The target is a polymerase beta nucleotidyltransferase domain-containing protein from Candidatus Hakubella thermalkaliphila. Its binding site spans a helix rich in aromatic residues and the neighbouring strands, with charged side chains around the rim.

Target sequence: MGEKRLADKNVESGRREQQLERKSLLWRQAVTQFIDLLKETYGTNFCQAILFGSRAREDAEKVSDVDILVVLRDYRDYWAELHRVADLAYASTFDSDIPVVISAFPIRESEYYQEETPLLLNVRREGVRVG

The starting design is a helical minibinder of 73 residues: EEEEEEEEEEEEEERKELYVESYFKQLIMGLRNELAEAKENGDDDLYNEYLNMLENPDDLRDYAKEFVERRMQ

All structures and outcomes here are computed predictions, not laboratory measurements. Each mutant carries one or two swaps in the template, the best binder design so far.

## R15I and S22Q

Binder R15 hydrogen-bonds to the backbone of target I98, and binder S22 to target S103. What happens with R15I and S22Q together?

The mutant ranks far lower and cannot be placed reliably on the target. Lost hydrogen bonds or crowding could be responsible, but neither swap can be singled out.

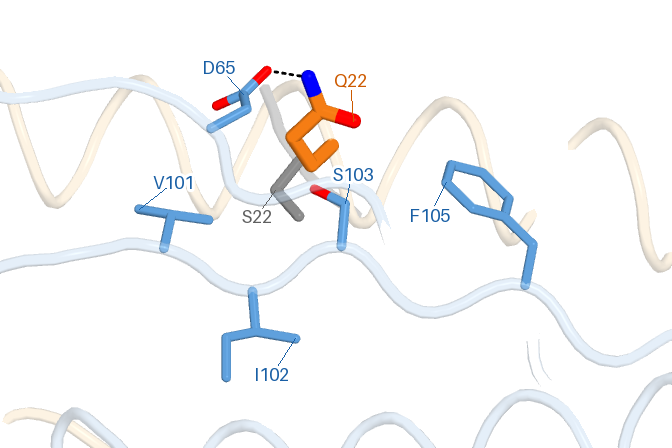
S22Q near target V101 and S103, with the old side chain gray, the new one orange and target residues blue. Throughout, dashed lines are the polar contacts of just the one model drawn; the text goes by what most predictions agree on, which may be fewer bonds.

## Q26M

Binder Q26 lies against target L82, A104 and F105. How does Q26M fare?

The modelled interface improves, and this becomes the template. Methionine keeps those neighbours and adds target A86 and S103, while binder R15 gains target F94. A flexible, nonpolar chain probably suits this greasy hollow better than an amide.

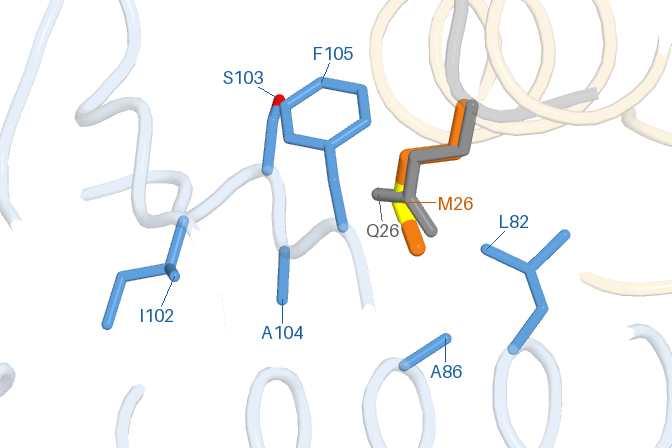
Q26M among target L82, A86, A104 and F105.

## E37Q

Binder E37 forms a salt bridge with target R108 but sits near the like-charged target E111. What does E37Q do?

The ranking hardly moves, so the template stays. Glutamine loses the bridge and rests against E111, suggesting that lost attraction and relieved repulsion cancel.

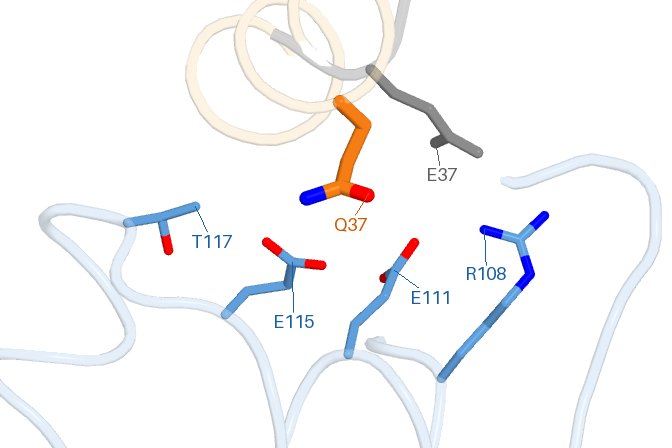
E37Q beside target R108 and E111.

## E34M

Binder E34 touches target Y78 and W79. How do these rings receive E34M?

This is a far poorer predicted binder. Methionine touches both rings, but binder Y50 loses its hydrogen bond and packing with W79. That loss may outweigh new contacts from binder Y23 and N33.

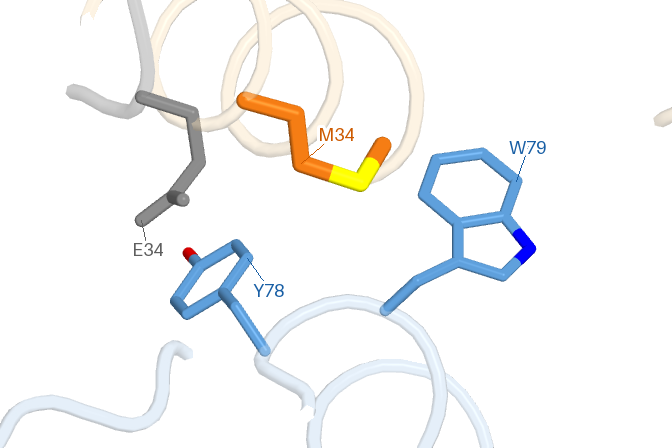
E34M beside target Y78 and W79.

## E34Y and F67Y

Binder E34 meets target Y78 and W79, while binder F67 meets target H83 and Y90. What follows from E34Y with F67Y?

The modelled interface deteriorates sharply. Y34 retains only Y78, and Y67 trades H83 for a hydrogen bond to target D87. Despite gains elsewhere, the bond from binder Y50 to W79 disappears again, a possible cause, though either swap could be responsible.

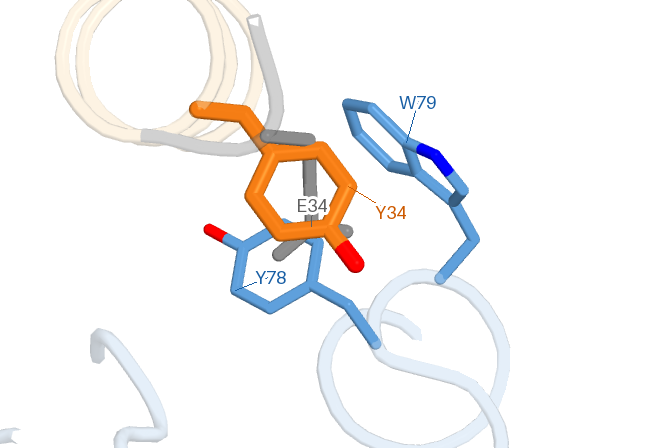
E34Y beside target Y78 and W79.

## K25Y

Binder K25 forms salt bridges with target D65 and D67 and leans on target F105. Where does K25Y rank?

It ranks about level, and lysine stays. Tyrosine lies against target V63, S103 and F105, so added packing may offset the lost bridges.

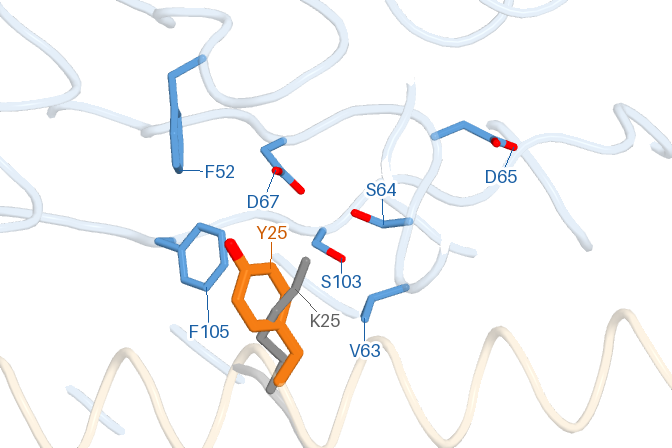
K25Y near target V63, D65, D67 and F105.

## E34Q

Binder E34 holds a negative charge against target Y78 and W79. What comes of the neutral swap E34Q?

The mutant is a better predicted binder and becomes the template. Glutamine touches the same rings, and binder R15 gains a salt bridge with target D97. Plausibly, glutamine sheds a partly buried charge while keeping a shape and polarity that methionine and tyrosine do not reproduce.

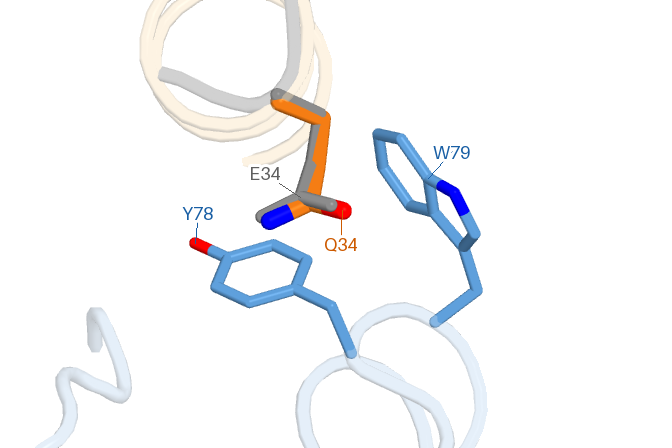
E34Q beside target Y78 and W79.

## E2N and Y23F

Binder E2 has no lasting target contact, and binder Y23 touches target A86. What do E2N and Y23F do together?

The mutant ranks higher, and both swaps enter the template. N2 still has no steady partner, while F23 meets target L82, H83 and A86. Binder Y63 now touches and hydrogen-bonds to H83, and binder M72 reaches target Y90. Losing the hydroxyl may let the ring settle in, though neither swap is tested alone.

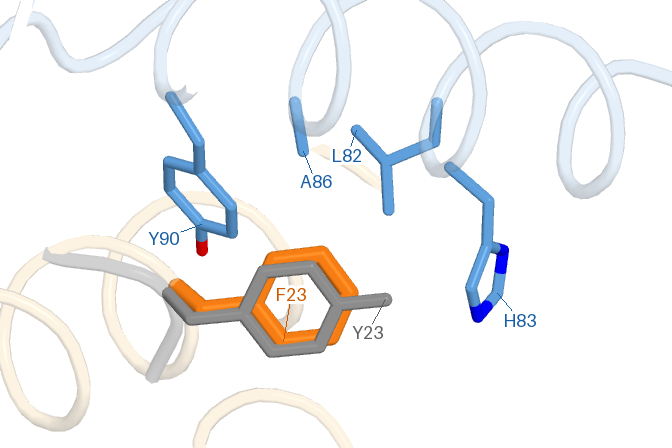
Y23F among target L82, H83 and A86.

## K25R

Binder K25 still pairs with target D65 and D67 and touches target F105. How does K25R compare?

Predicted binding is essentially unchanged, and the template stands. Arginine keeps the bridges and exchanges F105 contact for a hydrogen bond to target S103, apparently an even trade.

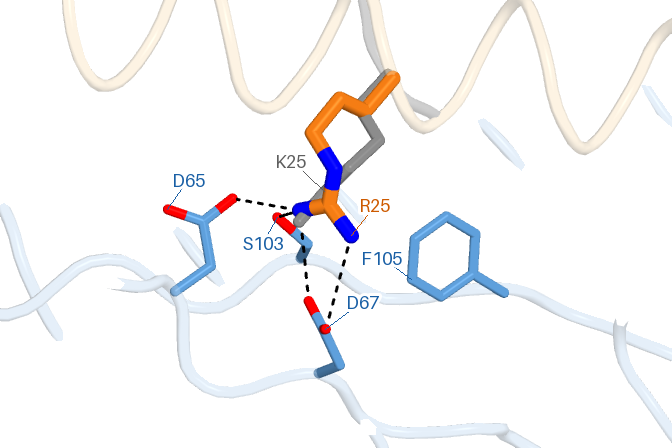
K25R near target D65, D67 and S103.

## E40K

Binder E40 sits near another acid, target E115. What does the charge reversal E40K bring?

The mutant ranks about the same and is not kept. Lysine does form a salt bridge with E115, but water probably screens charges at this edge.

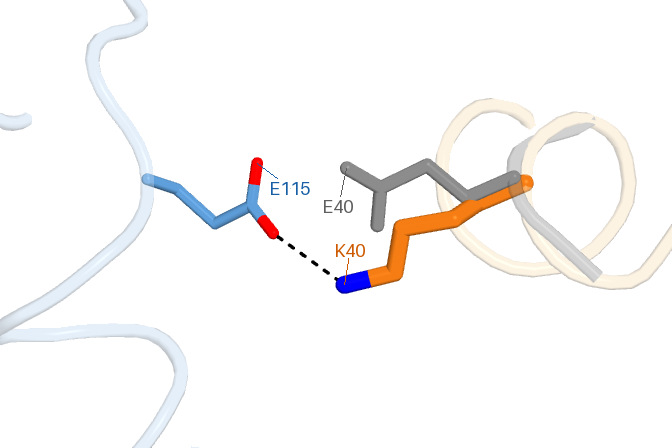
E40K beside target E115.

## L27M

Binder L27 only grazes target W79 and L82. What about L27M?

This is expected to be a much weaker binder. Methionine presses against W79, but binder Y50 loses its hydrogen bond to that ring. Binder K25 also loses target F105, and binder M26 loses target A86. The longer chain may push its neighbours out of position.

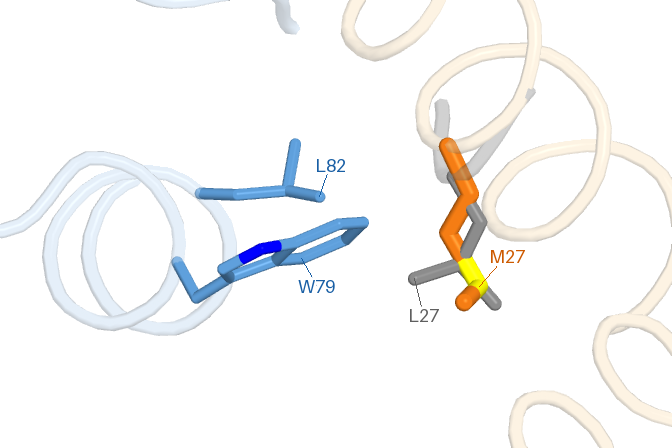
L27M beside target W79 and L82.

## L18I and Q34M

Binder L18 brushes target V101, and binder Q34 contacts target Y78 and W79. How do L18I and Q34M fare together?

The modelled interface deteriorates greatly. I18 sits against V101 and M34 keeps both rings. Binder L27 and Y63 gain contact with W79, but binder Y50 lets go of it, and binder F23 loses target L82. The echo of E34M points toward methionine, without clearing L18I.

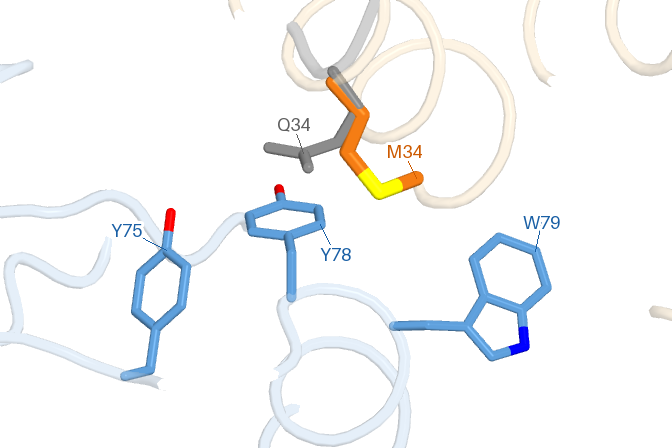
Q34M near target Y75, Y78 and W79.

## E40M

Binder E40 still faces the like charge of target E115. What does the nonpolar swap E40M do?

The modelled interface holds steady, and glutamate stays. Methionine only skims E115. With acidic, basic and nonpolar residues ranking alike, this position seems to contribute little.

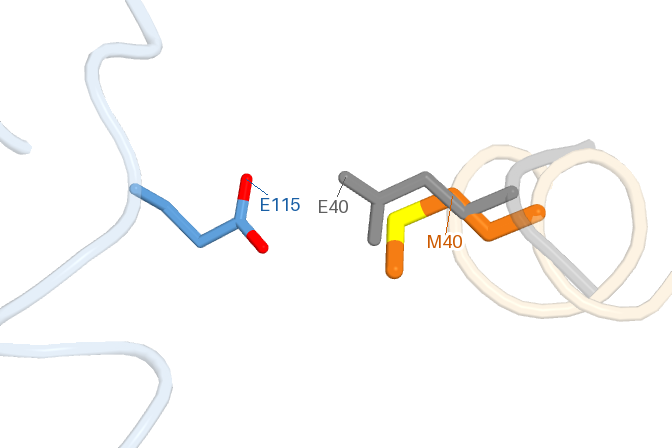
E40M beside target E115.

## L18R

Binder L18 makes only glancing contact with target V101. Where does L18R land?

It ranks alongside the template, which is retained. Arginine lies more fully against V101, but this contact is probably too peripheral to matter.

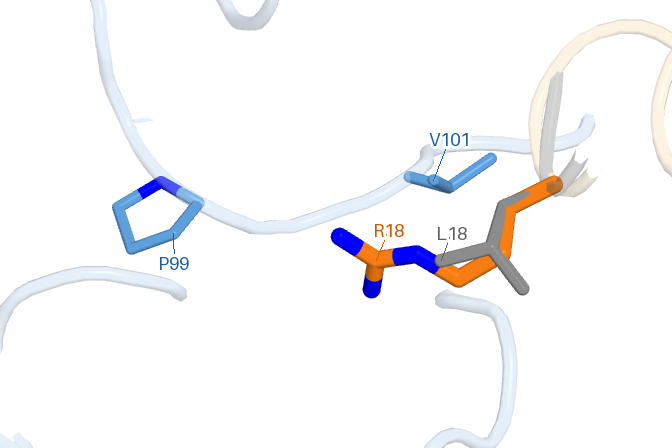
L18R near target P99 and V101.

## R71E

Binder R71 rests on target D87 and Y90 and forms salt bridges with target D87 and D95. What follows from R71E?

The mutant is a poorer predicted binder. Glutamate keeps Y90 but loses the bridges and puts a negative charge beside D87, the likely cause. Binder Y19 also loses its hydrogen bond to the backbone of target V100.

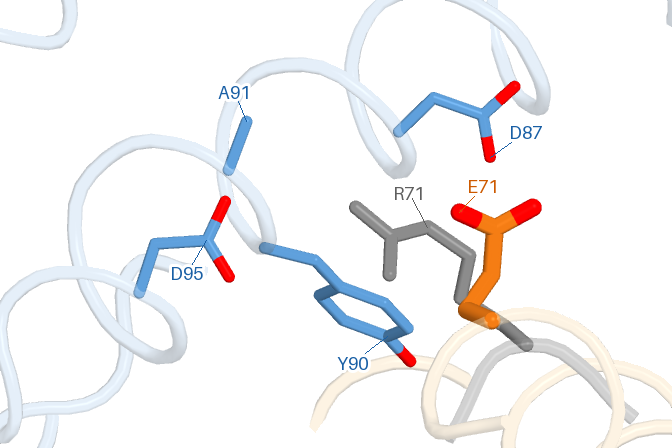
R71E near target D87, Y90 and D95.

## G30A

Binder G30 scarcely reaches target Y78 and W79. What does the added methyl group of G30A do?

The mutant ranks lower. Alanine contacts target Y78, W79 and L82, so lost contacts do not explain the result. Perhaps glycine lets the helix approach without crowding.

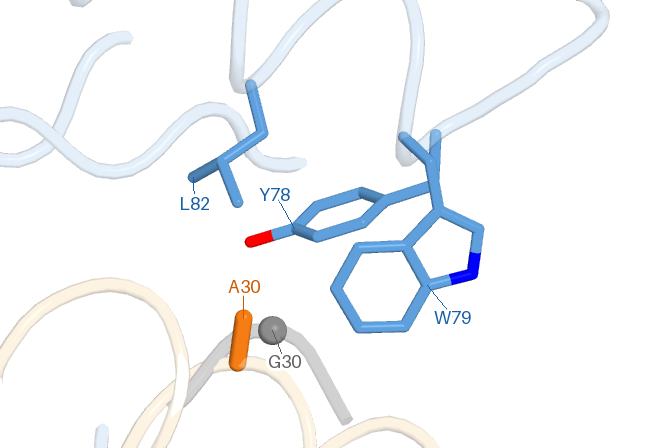
G30A among target Y78, W79 and L82.

## M29W

Binder M29 lies against target F105 and L119. How does the larger side chain of M29W fare?

Expected binding is about the same, so methionine stays. Tryptophan keeps both partners and adds target L69 and I107. The contacts do not explain why this brings no gain.

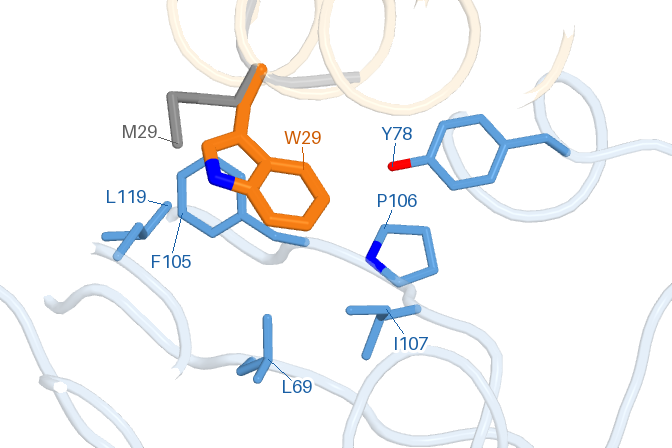
M29W among target L69, F105, I107 and L119.

## What this target wants

The best design carries E2N, Y23F, Q26M and E34Q, and ranks far higher than the start: ENEEEEEEEEEEEERKELYVESFFKMLIMGLRNQLAEAKENGDDDLYNEYLNMLENPDDLRDYAKEFVERRMQ

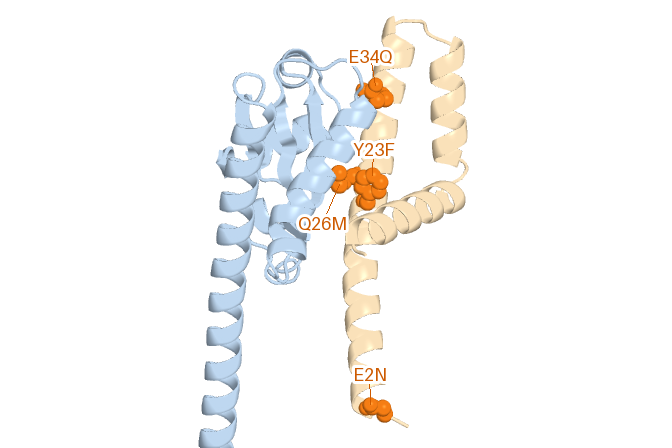
The final complex, with the target pale blue, the binder pale orange and side chains that differ from the start as orange spheres.

The predictions favor a nonpolar centre on the binder's first helix, where F23, M26 and M29 cover the surface around target L82, A86 and F105. Nearby, binder Y19 meets target Y90, F94 and V101 and hydrogen-bonds to target T93 and the adjacent backbone, though it is never varied. Binder R15 and S22 are safest kept, since replacing them together is very costly.

Around target Y78 and W79, fit appears to matter more than added contact. The favored binder residues are leucine at 27, glycine at 30 and neutral, polar glutamine at 34. Methionine at 27 or 34 is best avoided, and every mutant seen to lose the hydrogen bond from binder Y50 to target W79 ranks far lower.

At the rim, the predictions favor arginine over an acid at binder position 71, facing target D87 and D95. Binder positions 25 and 29 accept the other large side chains tried, while 18, 37 and 40 tolerate changes of charge.